# Shaping a helical minibinder against a DUF4403 protein

The target was a DUF4403 family protein from Chitinophagaceae, possibly just one domain of it. Its binding site lay mainly across β-strands and neighbouring loops, with hydrophobic side chains set among polar and charged ones.

Target sequence: MSQSTTFSQRVNELFFGVDISNKSASLLDSLLSIPQLHHSDNGVRQWNLNVAMEMKSDKAWSSRHQFSFSESPLPDLQIEMGTIEVTLGETDSVKKLLNLNWHVQFSDKVSATKYFDKLKQLFGDLATKKKFEKDKDIGNIAQFSTRNPVDTGVRDITLFLGKSPMTNKYQVSLMLGTEFMDE

Starting 67-residue binder: SEIIEELKSYFKAAKSTDDAEEILKVMKKLMKEYLKTSDEKIKAIISFLLAEVQKLYRKRFIDKDDE

Folding the sequences together gives this model.
């Protein structure tokens, strides 16, 4: 166990230690090597205006990869199921990470709240700024950022705790866009 | 589509304000819609919009509130 775990390293821990500051196809290869993750690729390419804008090309498409897991990346905590979603934007010559999402699902509120509270502790201990908000519709939001110069990867996150009306299950979510890759 | 237009209106509201609490309200609305749907196309749109709204929130609150 490292004595100098950084904010960015703590974020990577949620992805089973994969360095998520890696961009594009290299990140996908790293996730494919993790034995706790089960990969599925639906093979669907999608074009839409958002992909075209992000890739600066009207000939771009996106591809989606999902990884499921049943073991929590955090020690001594249990989950019902977890999912990592990778969305790549592609042209013939370029691949770029567009979204990286992390979700963990629980059948009961107590387990979900315990997991969320542990995350708040872990990131709160490392953040230079934090804000917590309770929302009547989605539940809880926790925002963290660091200005510590040792943090060279992800430096800003928002964690969501909510209940899906479709499944009646509680979910903790982290959703990352392209800002954590470049400025 | 009716849901896509609603999502666009949330995004326009976030872009039209410099009040960070209003941007946070948009973020909450987008996450609520994300949790409600199983449509992969809608989820992809919401994910992209959430990333953009989080950028707006970061610029207004995180970058502004320097010590």

The binder met this surface with its second and third helices. At each step, a script made substitutions in the template, the best design so far. All structures and binding outcomes here were computed, not measured.

## 1. Positions 35, 40 and 63

The first step changed L to K at position 35, E to P at 40 and D to E at 63. Predicted binding was reduced, and the template stayed.

In helix 2, L35 had rested against target G162. In helix 3, E40 had formed a salt bridge with target R64, while D63 only grazed target R147. The variant could not be placed reliably, so its contacts were unknown. Proline removes the charge at 40 and can disturb a helix, making it one plausible cause.

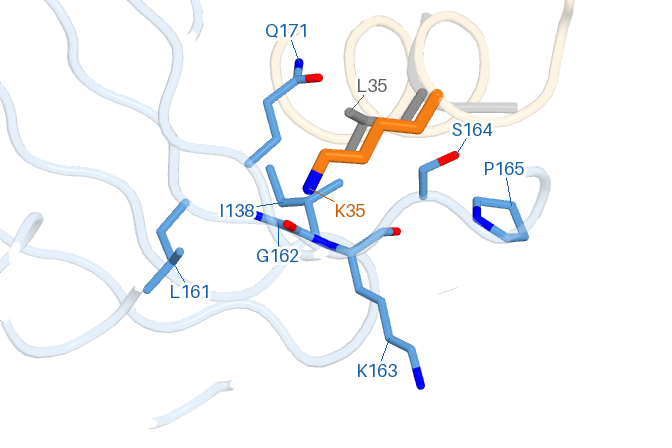
L to K at 35, overlaid on the earlier pose near target G162, S164 and P165, with the old side chain gray, the new one orange and target residues blue. Here and below, any dashes link polar atoms that lie close in one sampled model; the text goes by what most predictions agree on, which may be fewer bonds.

## 2. Position 41

Changing K to E at position 41, in helix 3, strengthened the modelled interaction, and the variant became the template.

K41 had made no consistent contact, whereas E41 lay against target Q46. Binder L35 also gained packing with target I138, while binder K36 left target P165. The gain belonged to this substitution alone, though no new salt bridge explained it.

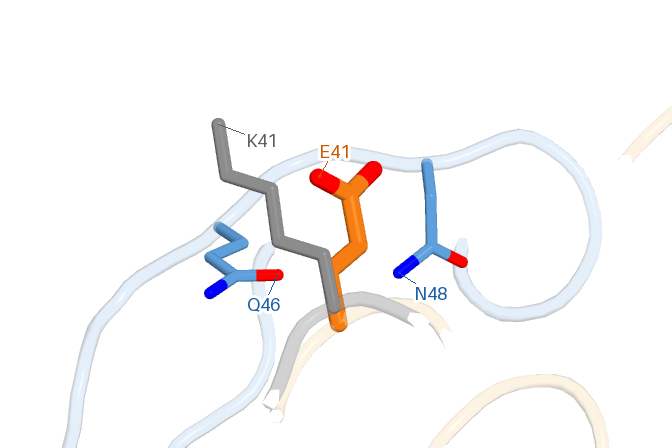
K to E at 41, beside target Q46 and N48.

## 3. Positions 24, 46 and 48

Next came L to F at position 24, I to A at 46 and F to G at 48. This variant was predicted to bind worse and was dropped.

In helix 2, F24 extended leucine's contact with target E133 to K131 and I141. In helix 3, position 46 had no lasting contact either way, and G48 gave up the ring's packing against target N50. Binder S47 also lost its hydrogen bond to target N101. Shrinking two hydrophobic residues together may have loosened the helix.

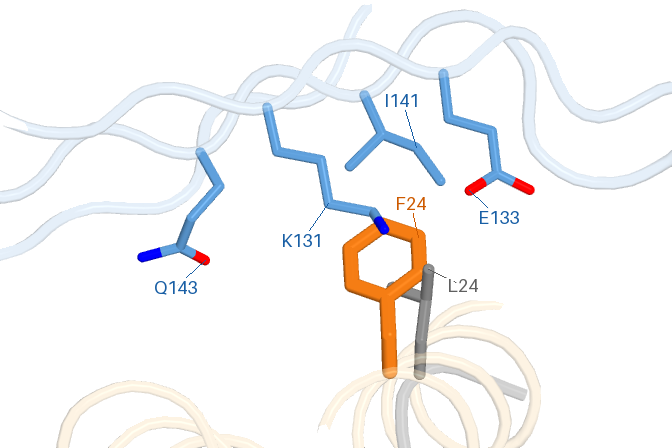
L to F at 24, with target K131, E133, I141 and Q143.

## 4. Positions 24, 31 and 49

L to F at position 24 returned, with M to I at 31 and L to Y at 49. Predicted binding improved, and all three were carried forward.

F24 covered target K131 as well as E133; a flat ring can lie along such long side chains. Further along helix 2, I31 kept methionine's hydrophobic contacts with target I138 and F160. In helix 3, tyrosine's hydroxyl reached the backbone of target A52, where leucine had no regular partner. The whole pose shifted too, so no single substitution could be credited.

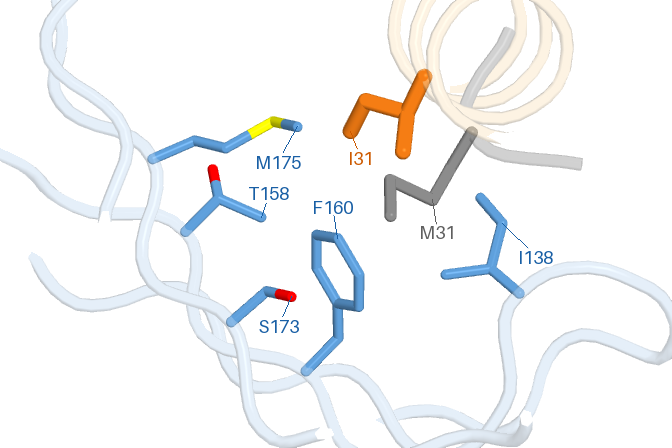
M to I at 31, near target I138, F160 and M175.

## 5. Positions 44 and 62

With A to N at position 44 and I to E at 62, the binder was predicted to bind better. This became the template.

Both sat in helix 3. A44 had touched target W47 and R64; N44 stayed against R64 and hydrogen-bonded to target S62. I62 had leaned on target K129, S145 and R147, whereas E62 formed salt bridges with target R147 and R155. Either match could have helped: an amide beside a hydroxyl, or an acid among arginines.

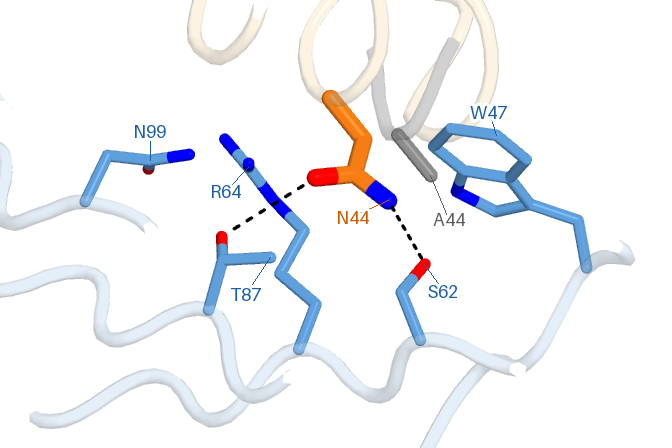
A to N at 44, with target W47, S62 and R64.

## 6. Positions 41, 43 and 44

This step changed E to I at position 41, K to L at 43 and N to D at 44. The modelled interaction became much weaker, leaving the template in place.

Along helix 3, E41 had touched target W47, K43 had paired with target E85, and N44 had bonded to target S62. No trustworthy pose emerged for the variant. Leucine cannot form a salt bridge, and aspartate lacks asparagine's hydrogen-bond donor, so this polar patch may have lost its match.

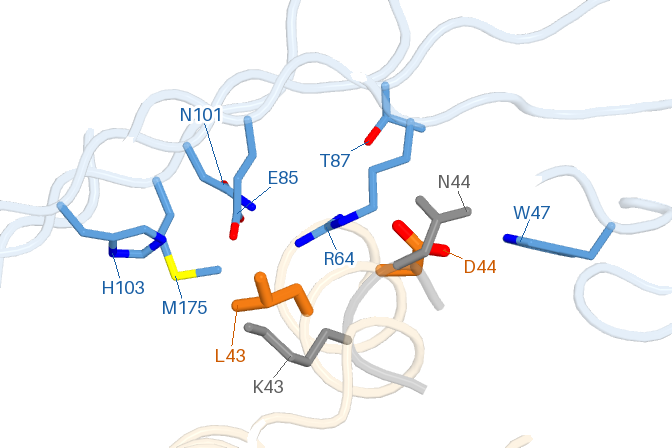
N to D at 44 and K to L at 43, overlaid on the earlier pose near target R64 and E85.

## 7. Positions 49, 54 and 62

Y to W at position 49, Q to N at 54 and E to K at 62 were together predicted to impair binding greatly, and were discarded.

All lay in helix 3. W49 lost the bond to target A52. Q54 had hydrogen-bonded to target T158 and the backbone of M175 and G177; the shorter N54 kept T158 and found target Q143, but lost the backbone bonds. K62 replaced the salt bridges to target R147 and R155 with a positive charge that those arginines would probably repel.

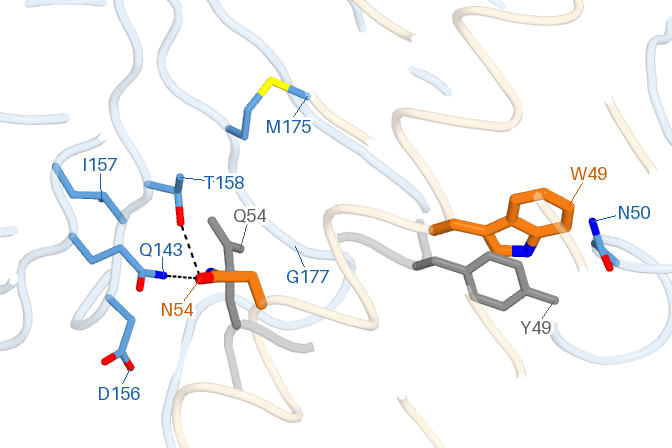
Q to N at 54 and Y to W at 49, with target N50, T158, M175 and G177.

## 8. Positions 24, 40 and 44

The substitutions were F to E at position 24, E to Q at 40 and N to L at 44. Predicted binding fell sharply, and none was kept.

The variant's placement was too uncertain to read. E24 would put an acid where the ring had covered target E133, Q40 could not keep the salt bridge to target R64, and L44 had no polar group for target S62. Any of these might have contributed.

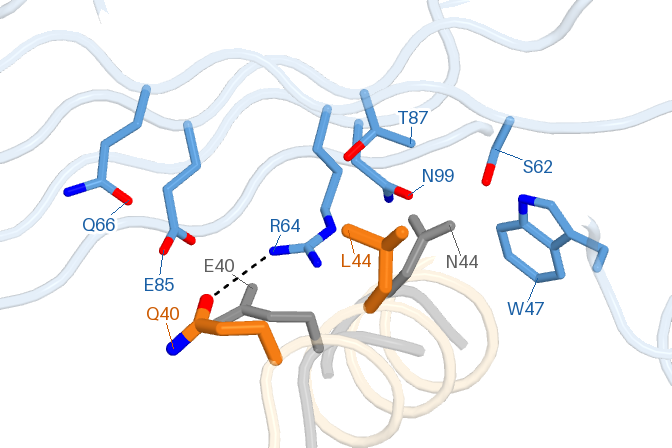
N to L at 44 and E to Q at 40, near target S62, R64 and E85.

## 9. Positions 34, 44 and 48

Changing Y to H at position 34, N to L at 44 and F to M at 48 weakened the modelled interaction. The template was retained.

In helix 2, Y34 had hydrogen-bonded to target E85 and H103, but the shorter H34 kept only its packing against target M175. L44 traded the bond to target S62 for contact with target W47, T87 and N99. M48, like phenylalanine, touched target M53 and L98. The added packing apparently did not repay the lost hydrogen bonds.

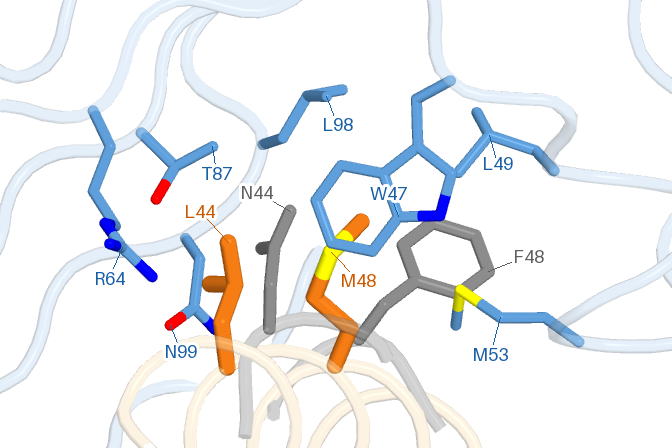
F to M at 48 and N to L at 44, with target W47, M53, L98 and N99.

## 10. Positions 44, 48 and 61

Here N became S at position 44, F became G at 48 and F became L at 61. Predicted binding was improved, giving a new template.

Within helix 3, S44 hydrogen-bonded to target Q46 instead of S62. G48 abandoned target M53 and L98, but its backbone bonded to target N50, perhaps because the helix could approach more closely. L61 kept phenylalanine's contact with target K129. Glycine at 48 had also appeared in step 3, so its value may depend on its neighbours.

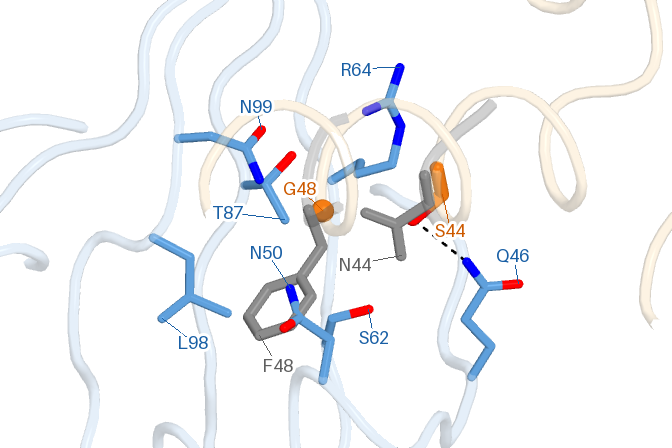
N to S at 44 and F to G at 48, near target Q46, N50 and S62.

## 11. Positions 32, 34 and 54

A variant with K to E at position 32, Y to R at 34 and Q to W at 54 was predicted to bind far worse and was set aside.

It had no dependable pose. In helix 2, K32 had paired with target D135 and D137, which glutamate would be expected to repel. R34 removed the ring lying against target H103 and M175, and bulky W54 was unlikely to reproduce glutamine's hydrogen bonds.

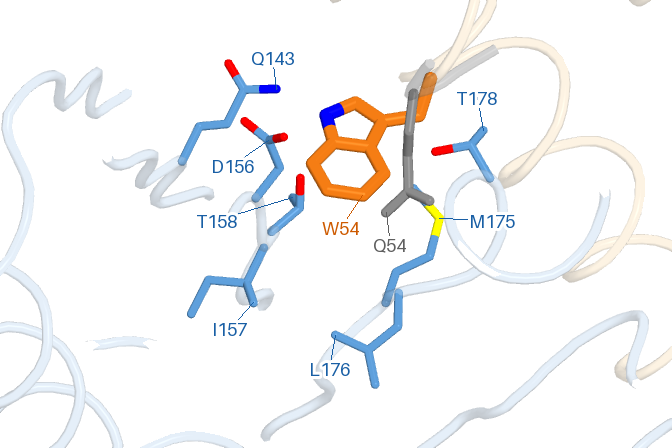
Q to W at 54, among target D156, T158 and M175.

## 12. Positions 15, 28 and 49

K to R at position 15, K to Y at 28 and Y to H at 49 greatly reduced predicted binding, so the template stood.

Position 15, in helix 1, stayed clear of the target. In helix 2, Y28 preserved packing with target I138 and I141 and bonded to the backbone of target G139, but lost lysine's salt bridges to target E133 and D135. H49 hardly reached target N50, where tyrosine had rested. The missing positive charge was a likely contributor.

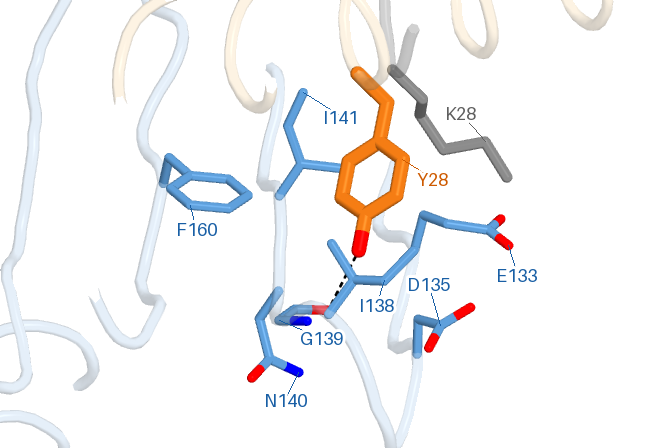
K to Y at 28, with target E133, D135, I138 and I141.

## 13. Position 35

On its own, L to H at position 35 was predicted to impair binding. Leucine stayed.

L35 had packed against target I138 and F160, while histidine held only F160. Binder I31 also lost I138, and binder K32 lost its salt bridge to target D135. A polar ring seemed to suit this hydrophobic patch less well, unsettling its neighbours along helix 2.

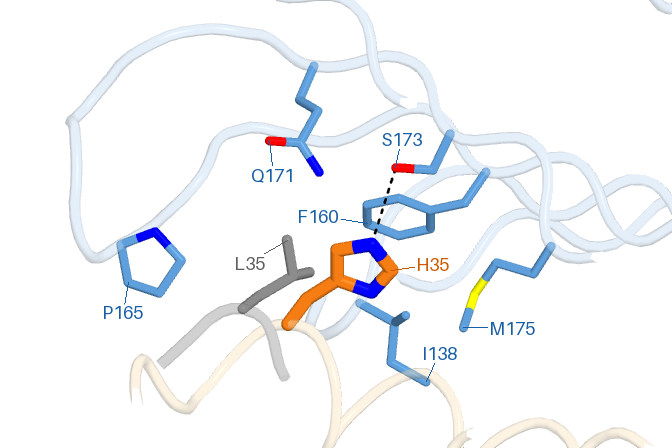
L to H at 35, beside target I138 and F160.

## 14. Positions 55, 57 and 66

This step took K to Q at position 55, Y to H at 57 and D to T at 66. The modelled interaction got far weaker, and the variant was rejected.

Late in helix 3, K55 had lain against target E179 and Y57 against target Q143; their replacements only brushed those partners. Neutral T66 lost aspartate's salt bridge to target R147. Helix 2 also lost contacts with target K131, suggesting that the disruption spread.

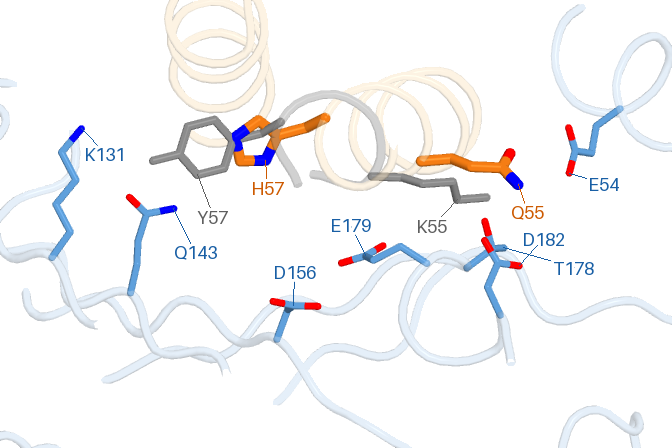
K to Q at 55 and Y to H at 57, near target Q143 and E179.

## 15. Position 21

Replacing E with W at position 21 left predicted binding essentially unchanged, and the template kept its glutamate.

At this helix 2 position, a salt bridge to target K131 gave way to ring packing against the same lysine. The two kinds of contact appeared roughly interchangeable here.

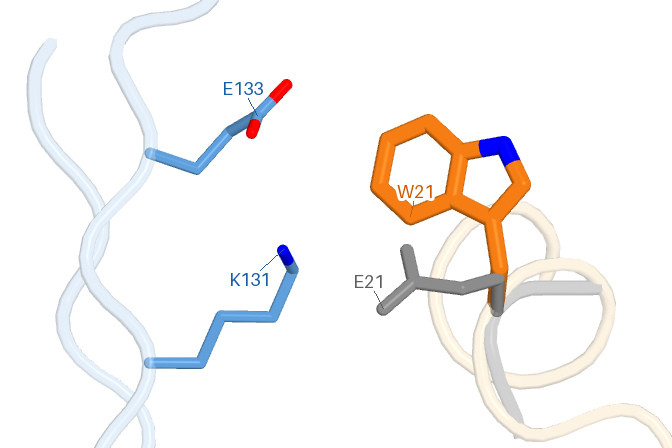
E to W at 21, with target K131 and E133.

## What the predictions favor

The best design came from step 10. It had a confidently modelled interface and was predicted to bind far better than the start, carrying F24, I31, E41, S44, G48, Y49, L61 and E62.

Final sequence: SEIIEELKSYFKAAKSTDDAEEIFKVMKKLIKEYLKTSDEEIKSIISGYLAEVQKLYRKRLEDKDDE

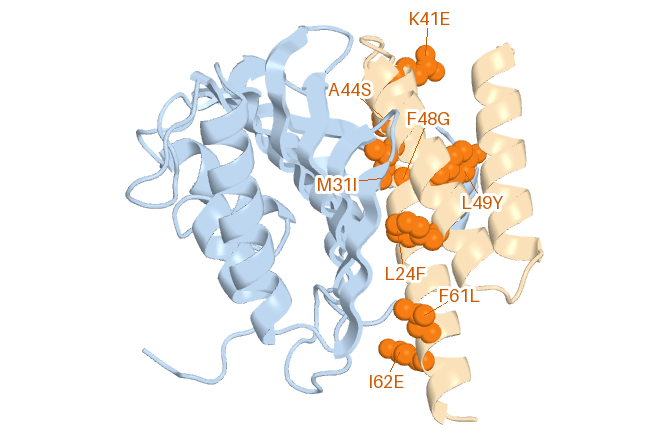
The final complex, with the target pale blue, the binder pale orange and side chains that differ from the start as orange spheres.

On helix 2, the predictions favored hydrophobic residues at 31 and 35 against target I138 and F160, and lysines at 28 and 32 facing target E133, D135 and D137. Tyrosine at 34 reached target E85 and H103, and phenylalanine at 24 covered target K131 and E133. Position 21 tolerated either an acid or a large ring.

Early in helix 3, they favored glutamate at 40 for target R64, lysine at 43 for target E85, and glutamate over lysine at 41. A small, neutral, polar residue suited 44, alongside glycine at 48 and tyrosine at 49 by target N50. Further along, glutamine at 54 reached target T158 and the nearby backbone, K55 and Y57 supplied packing, and R58 paired with target D156 and E179. Acids at 62, 65 and 66 matched the basic patch of target K129 and R147.

Most of these preferences were inferred from grouped substitutions or from contacts alone, with only 21, 35 and 41 tested singly. With that caution, the predictions argued against reversing or removing paired charges, putting polar residues at 35, placing leucine or aspartate at 44, and shortening or enlarging the glutamine at 54.